The target is NifZ, a bacterial nitrogen fixation protein.

Target sequence: MKISRDSDVIEIDKEPVFDYGQKVRSSKNIRNDGTYRGKEIGEILVKKGDIGYVTSIGTFLQQFYIYGVDFYEQGNVVGMKAKELEPIEEESHA

Starting nanobody, numbered sequentially along the chain: QVQLVESGGGSVQPGESLRLSCQASGRNARFRVMAWYRQAPGKQRELVARITNNGKANYGDSAWGRFTISRDNTRNTVYLQMTSLNVEDTAVYYCNGISDDFSGAIGGTSYWGRGTQVTVSS

All structures and binding outcomes here are computed, and experiments might show something different.

## Step 1: V33→R + F102→W + G108→S

Under V33→R + F102→W + G108→S, predicted binding is far worse. In the starting design, V33 in CDR1 rests on target T55. In CDR3, F102 lies against target S56, I57, G58, I66, Y67 and G68, while G108 grazes target V77. The variant has no reliable pose. Each mutation adds bulk, so crowding is plausible, but none can be singled out. The starting design remains the incumbent.

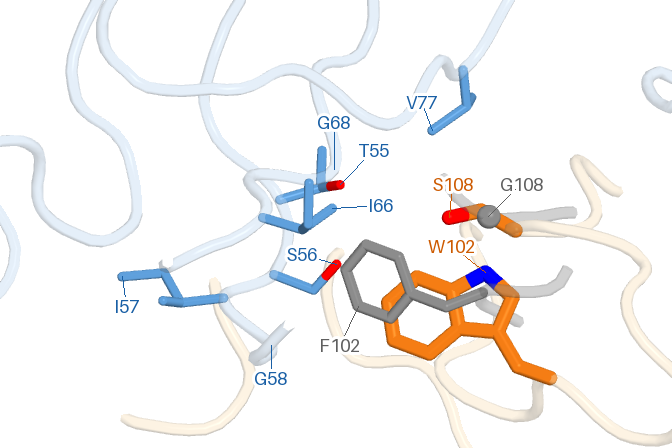
F102→W and G108→S laid onto the earlier pose near target T55 to G58, I66 and V77, with old side chains gray, new ones orange and target residues blue. Only one of the repeated predictions is pictured each time, with dashes for its possible hydrogen bonds; the text counts only contacts that most of the models share.

## Step 2: R32→G + N54→P + G107→P

The thing to know about R32→G + N54→P + G107→P is that it greatly weakens the predicted interaction. Binder R32 hydrogen-bonds to target Y20, which N54 in CDR2 only brushes. The backbone of binder G107 bonds to target S56 and V77. Proline lacks an amide hydrogen and restricts the backbone, so it may disrupt that arrangement, though the variant cannot be placed well enough to tell. The incumbent stays.

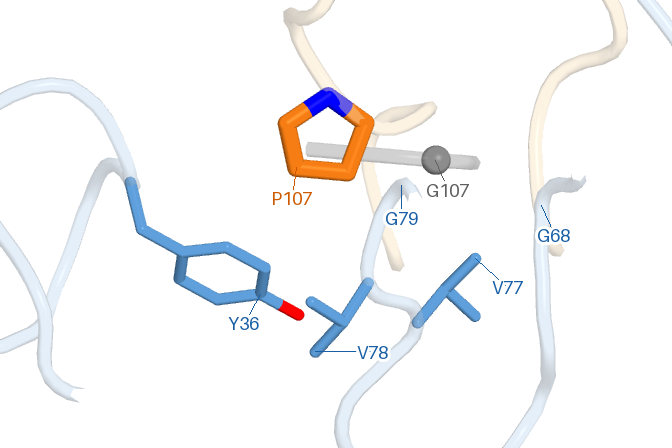
G107→P with target Y36, G68 and V77 to G79.

## Step 3: A105→R

A105→R improves predicted binding over the incumbent. In CDR3, A105 touches target Y36 and uses its backbone to bond with target T35 and G79. Arginine keeps all of this, reaches target I30 and L45, adds a hydrogen bond to the G79 backbone and forms a salt bridge with target E84.

Arginine seems to suit the site because it offers both a long stem for nonpolar neighbors and a positive tip for the glutamate. The gain comes even though binder D101 loses its salt bridge to target R37. This variant becomes the incumbent.

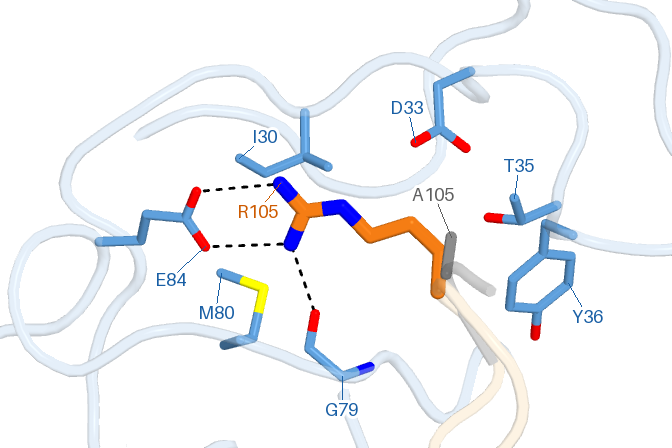
A105→R with target I30, T35, Y36, G79 and E84.

## Step 4: R105→Y + G107→R + G108→S

Owing to R105→Y + G107→R + G108→S, the modelled complex weakens sharply. Tyrosine cannot reproduce the salt bridge from binder R105 to target E84, and both glycines acquire side chains close to target V77. Lost charge and crowding are both possible causes, with no trustworthy pose to separate them. The mutations are dropped.

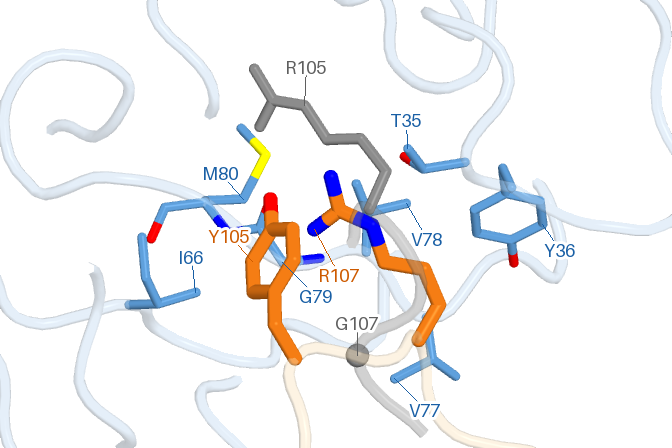
R105→Y and G107→R laid onto the earlier pose near target T35, Y36, I66 and V77 to M80.

## Step 5: N58→D + G104→Y + R105→Y

With N58→D + G104→Y + R105→Y in place, the binder is predicted to fall far short of the incumbent. Binder N58 contacts target Y53 and hydrogen-bonds to target E90, so an aspartate could set like charges against each other. Binder G104, which skims target T35, gains a large ring, and the R105 salt bridge is again removed. No dependable pose emerges to show which matters. The incumbent holds.

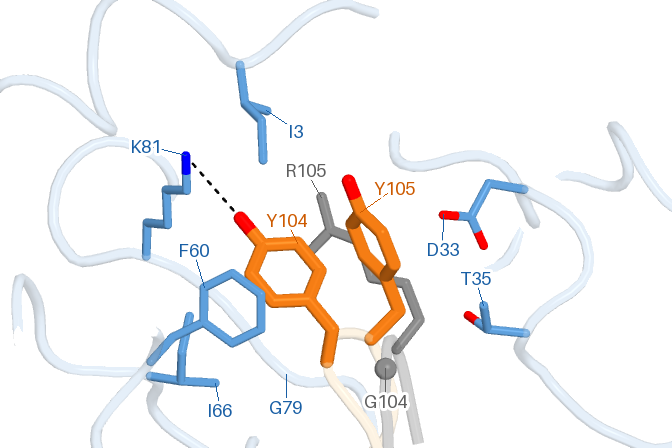
R105→Y and G104→Y with target D33, T35, F60, I66, G79 and K81.

## Step 6: S110→R

Under S110→R, predicted binding is better. S110 in CDR3 makes no lasting contact with the target. Arginine reaches target D70 to form a salt bridge, and it lies against target G75 while bonding to its backbone. Binder F102 loses contact with target I57, but putting an idle position to work apparently outweighs that. The new incumbent carries R105 and R110.

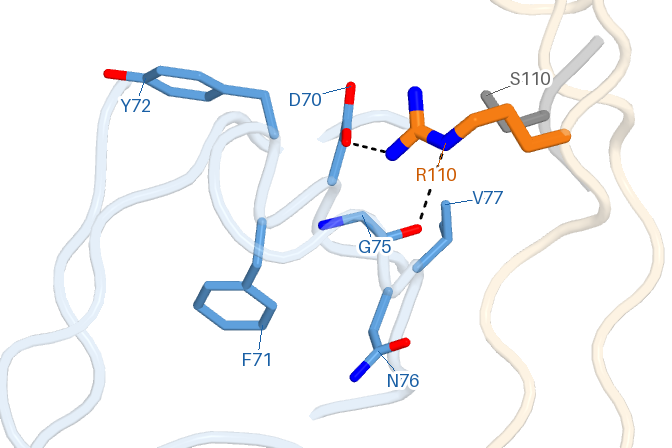
S110→R with target D70, Y72, G75 and V77.

## Step 7: G107→A

The thing to know about G107→A is that it weakens the predicted interaction. Alanine preserves the backbone bond to target V77 and adds contact with target G68, V77 and V78. Elsewhere, binder R50 gains a salt bridge to target D70 and R105 reaches target V78, while binder Y37 leaves target Y72, and binder T52 and N53 leave target Y20.

Added contact need not be favorable: even a methyl group may force a close-fitting loop to shift. Glycine is retained.

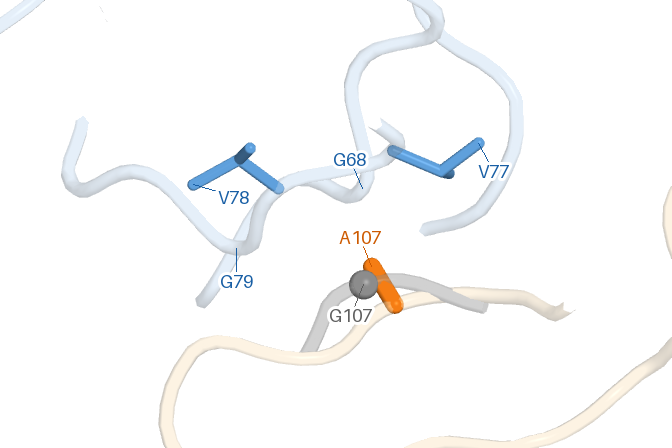
G107→A with target G68 and V77 to G79.

## Step 8: N53→V

N53→V holds predicted binding about level with the incumbent. N53 in CDR2 hydrogen-bonds to target Y20, whereas valine makes no steady contact. Binder T52 and N54 also leave Y20, binder R32 leaves target S56, and binder R50 pairs with target D70. The contacts around Y20 may be worth little, or the new salt bridge may compensate. The incumbent is unchanged.

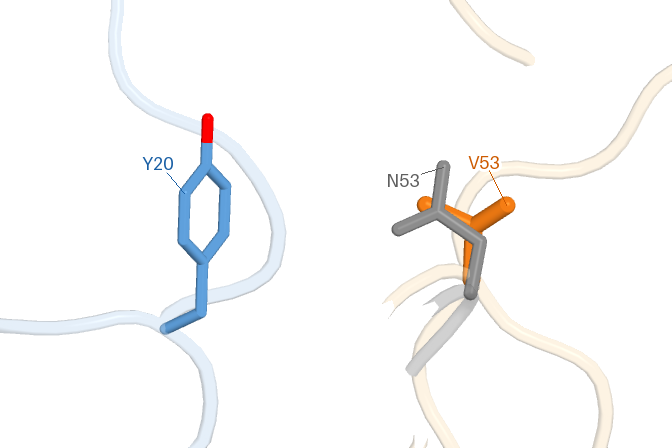
N53→V with target Y20.

## Step 9: R32→W

Owing to R32→W, the complex changes little in predicted strength. In the incumbent, binder R32 leans on target Y20 and S56, but tryptophan settles against neither. The contacts from binder Y37 to target Y72 and from binder N53 to target Y20 also disappear. This suggests that position 32 contributes little. The mutation is not kept.

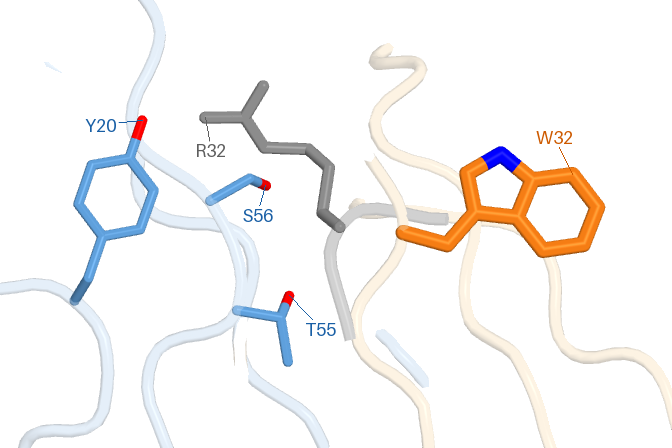
R32→W with target Y20, T55 and S56.

## Step 10: R50→L + G107→L + G108→R

With R50→L + G107→L + G108→R in place, the binder is expected to underperform the incumbent badly. R50 in CDR2, which rests on target Y53, becomes nonpolar, and the glycines beside target V77 become bulky. The variant has no credible pose. Crowding at 107 would agree with step 7, although the other mutations may contribute. All are discarded.

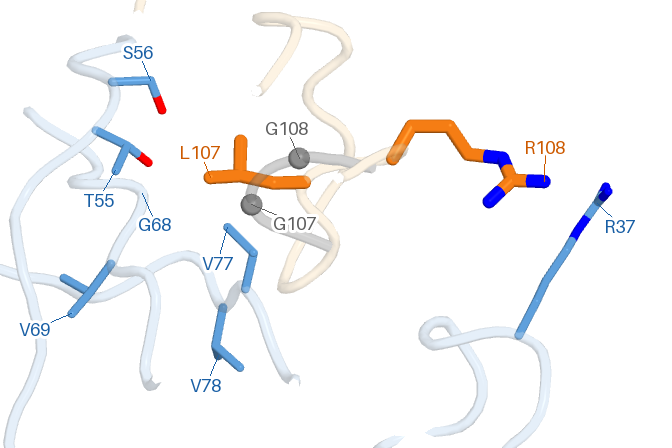
G107→L and G108→R with target R37, T55, S56, G68, V77 and V78.

## Step 11: G107→F

Under G107→F, predicted binding is worse. The backbone bond to target V77 survives, and the ring meets target I66, G68 and V77 to G79. Binder R32, R50 and R105 gain contacts with target T55, D70 and V78 respectively, while binder T52, N53 and N54 lose target Y20.

Step 8 tolerates similar losses at Y20, so they are an incomplete explanation. Since both a small and a large side chain do worse, the site probably favors glycine's compactness or backbone freedom. G107 stays.

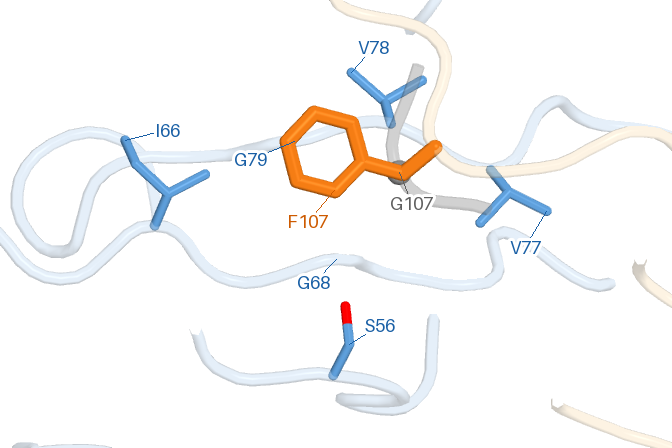
G107→F with target S56, I66, G68 and V77 to G79.

## Step 12: R110→Y

The thing to know about R110→Y is that it leaves the predicted interaction essentially alone. Tyrosine replaces the salt bridge to target D70 with a hydrogen bond, gives up the bond to the target G75 backbone, and lies against target D70, G75 and V77. Reaching this patch with a hydrogen-bonding group, which serine fails to do, seems to matter more than charge. The incumbent keeps arginine.

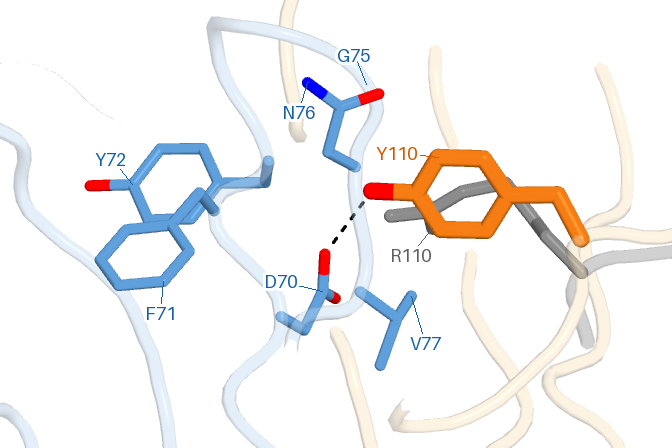
R110→Y with target D70, Y72, G75 and V77.

## Step 13: N53→S

N53→S leaves predicted binding roughly where it is. Like valine, serine loses the hydrogen bond to target Y20. Binder F102 regains target I57, and binder Y37 loses target Y72. With polar and nonpolar replacements both tolerated, the asparagine's bond looks dispensable. Nothing is carried forward.

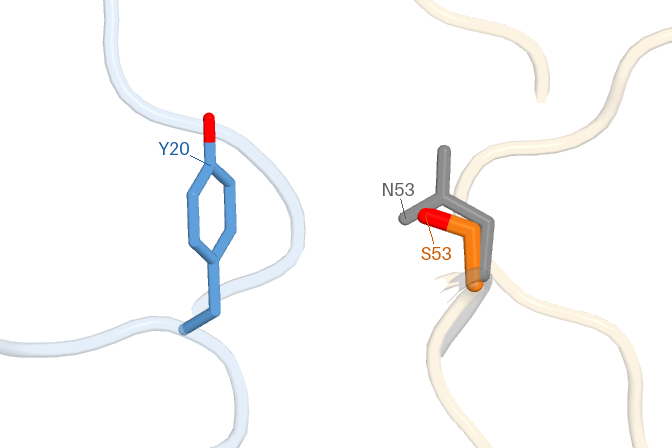
N53→S with target Y20.

## Step 14: N58→L + Y59→N + G107→A

Owing to N58→L + Y59→N + G107→A, the modelled complex becomes much weaker, and its pose is uncertain. Leucine cannot make the side-chain hydrogen bond from binder N58 to target E90, and binder Y59 has only glancing contact with target Y53 and E90 to lose. G107→A alone costs less, so the CDR2 mutations probably add to the damage, individually or in combination. The incumbent stands.

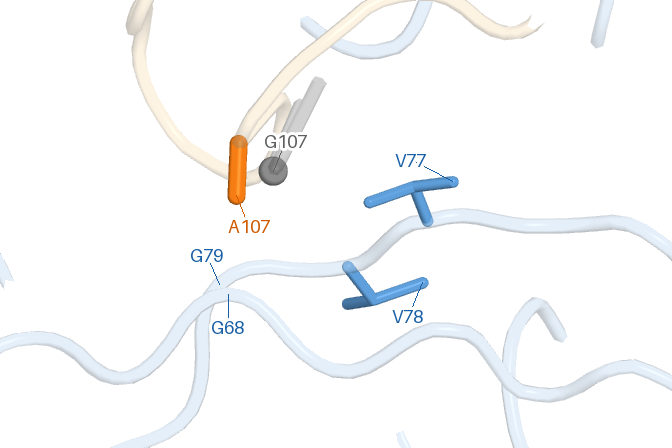
G107→A with target G68 and V77 to G79.

## Step 15: G104→Q

With G104→Q in place, the binder is predicted to roughly match the incumbent. Glutamine rests against target T35, which glycine only skims, while binder R105 loses target L45. Unlike 107, this CDR3 position apparently has room for a side chain, though filling it brings no net benefit. The incumbent keeps glycine.

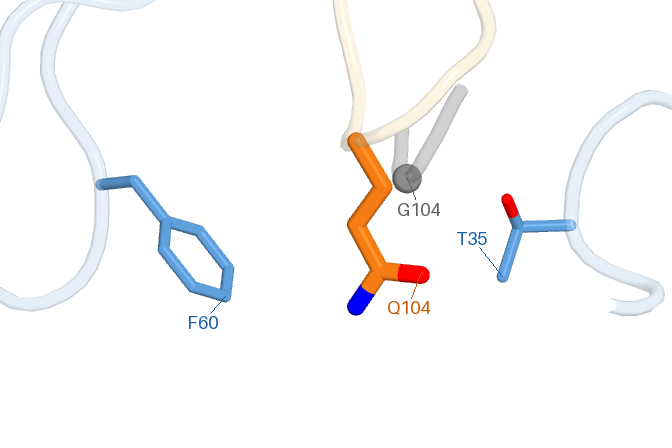
G104→Q with target T35 and F60.

## Step 16: R105→S

Under R105→S, predicted binding is worse. Serine keeps the backbone bonds to target T35 and G79 and the contact with target Y36, and even adds a hydrogen bond to T35. It loses target I30 and L45, the side-chain bond to G79 and the salt bridge to target E84. Together with the alanine comparison, this suggests that the site rewards length and positive charge, though it does not separate them. R105 stays.

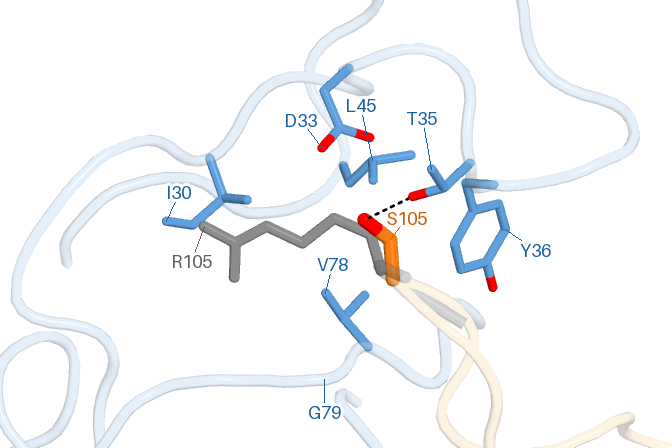
R105→S with target I30, T35, Y36, L45 and G79.

## Step 17: I98→H

The thing to know about I98→H is that it severely weakens the predicted interaction. I98 in CDR3 sits against target D70 and V77, and with histidine the binder has no convincing pose. This single mutation identifies a sensitive position. A flat, polar ring is probably a poor substitute for a branched hydrocarbon beside the valine. Isoleucine is retained.

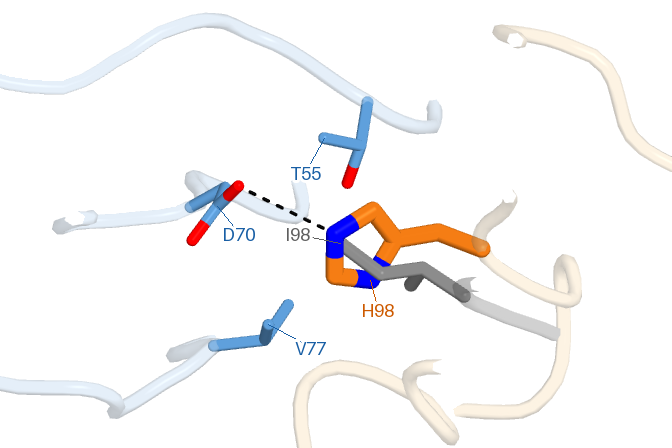
I98→H with target T55, D70 and V77.

## Step 18: R50→Q + K56→Y + I106→T

R50→Q + K56→Y + I106→T improves predicted binding over the incumbent. In CDR2, Q50 keeps the contact with target Y53 and adds a hydrogen bond to target D70, while Y56 rests on target Y20 where the lysine touches target G21. In CDR3, T106 gives up isoleucine's contact with target Y36, stays against target R37, and hydrogen-bonds to the backbones of target T35 and R37.

Binder D101 regains its salt bridge to target R37 and adds a backbone hydrogen bond, and binder F102 reaches target G79. Binder T52 and N53 lose target Y20. Threonine's hydroxyl plausibly suits the available backbone groups, but no mutation here is tested alone, so the credit belongs to the set. This variant becomes the incumbent.

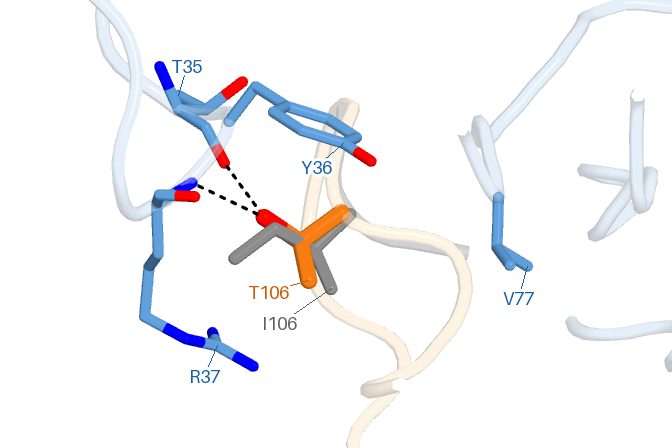
I106→T with target T35, Y36, R37 and V77.

## Step 19: G104→A

Owing to G104→A, the complex shows little change in predicted strength. Glycine grazes target T35 and G79, while alanine sits against T35. Binder R105 gains contact with T35 but loses target L45, binder T109 bonds to target R37, and binder D101 loses its backbone bond to R37. As with glutamine, the exchanges seem to balance. The incumbent stays.

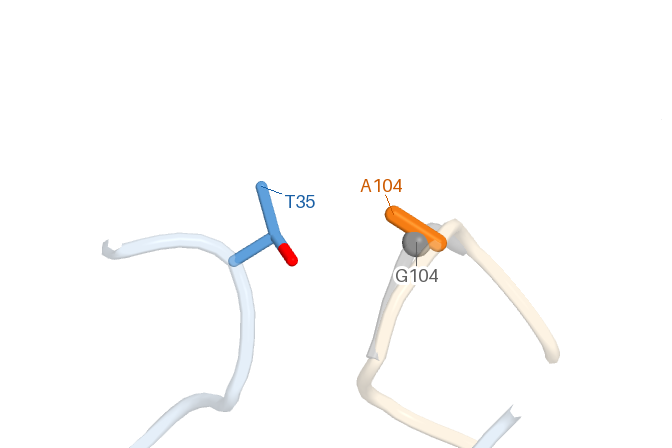
G104→A with target T35.

## The final design

The best design comes from step 18 and carries R50→Q + K56→Y + A105→R + I106→T + S110→R. It is predicted to bind far better than the start, with a confidently modelled interface.

Final sequence: QVQLVESGGGSVQPGESLRLSCQASGRNARFRVMAWYRQAPGKQRELVAQITNNGYANYGDSAWGRFTISRDNTRNTVYLQMTSLNVEDTAVYYCNGISDDFSGRTGGTRYWGRGTQVTVSS

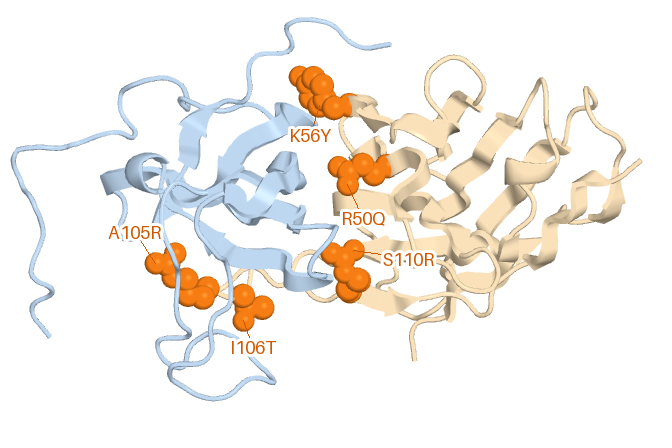
The final complex, with the target pale blue, the binder pale orange and side chains that differ from the start as orange spheres.

## What NifZ wants from a binder

The predictions favor an interface carried by CDR3. They prefer a long, positive side chain at binder 105, reaching past target Y36 to E84, and arginine or tyrosine at 110 to engage target D70. They favor glycine at 107, bonded backbone to backbone with target V77, and nonpolar isoleucine at 98 beside that same valine. Binder F102 covers the target surface around I66 to G68, and binder D101 pairs with target R37, although neither is tested alone.

Q50, Y56 and T106 are favored as a set, offering a polar amide to target D70, a ring to target Y20 and a hydroxyl to the target backbone at T35 and R37. Binder positions 32, 53 and 104 tolerate the single substitutions tried, without predicted gain.

The predictions argue against side chains at 107, short residues at 105 and histidine at 98. Changes at binder 58 and 108 call for caution, though they appear only in combinations. Above all, extra contact is no guarantee of better predicted binding where the loop already lies close to the target.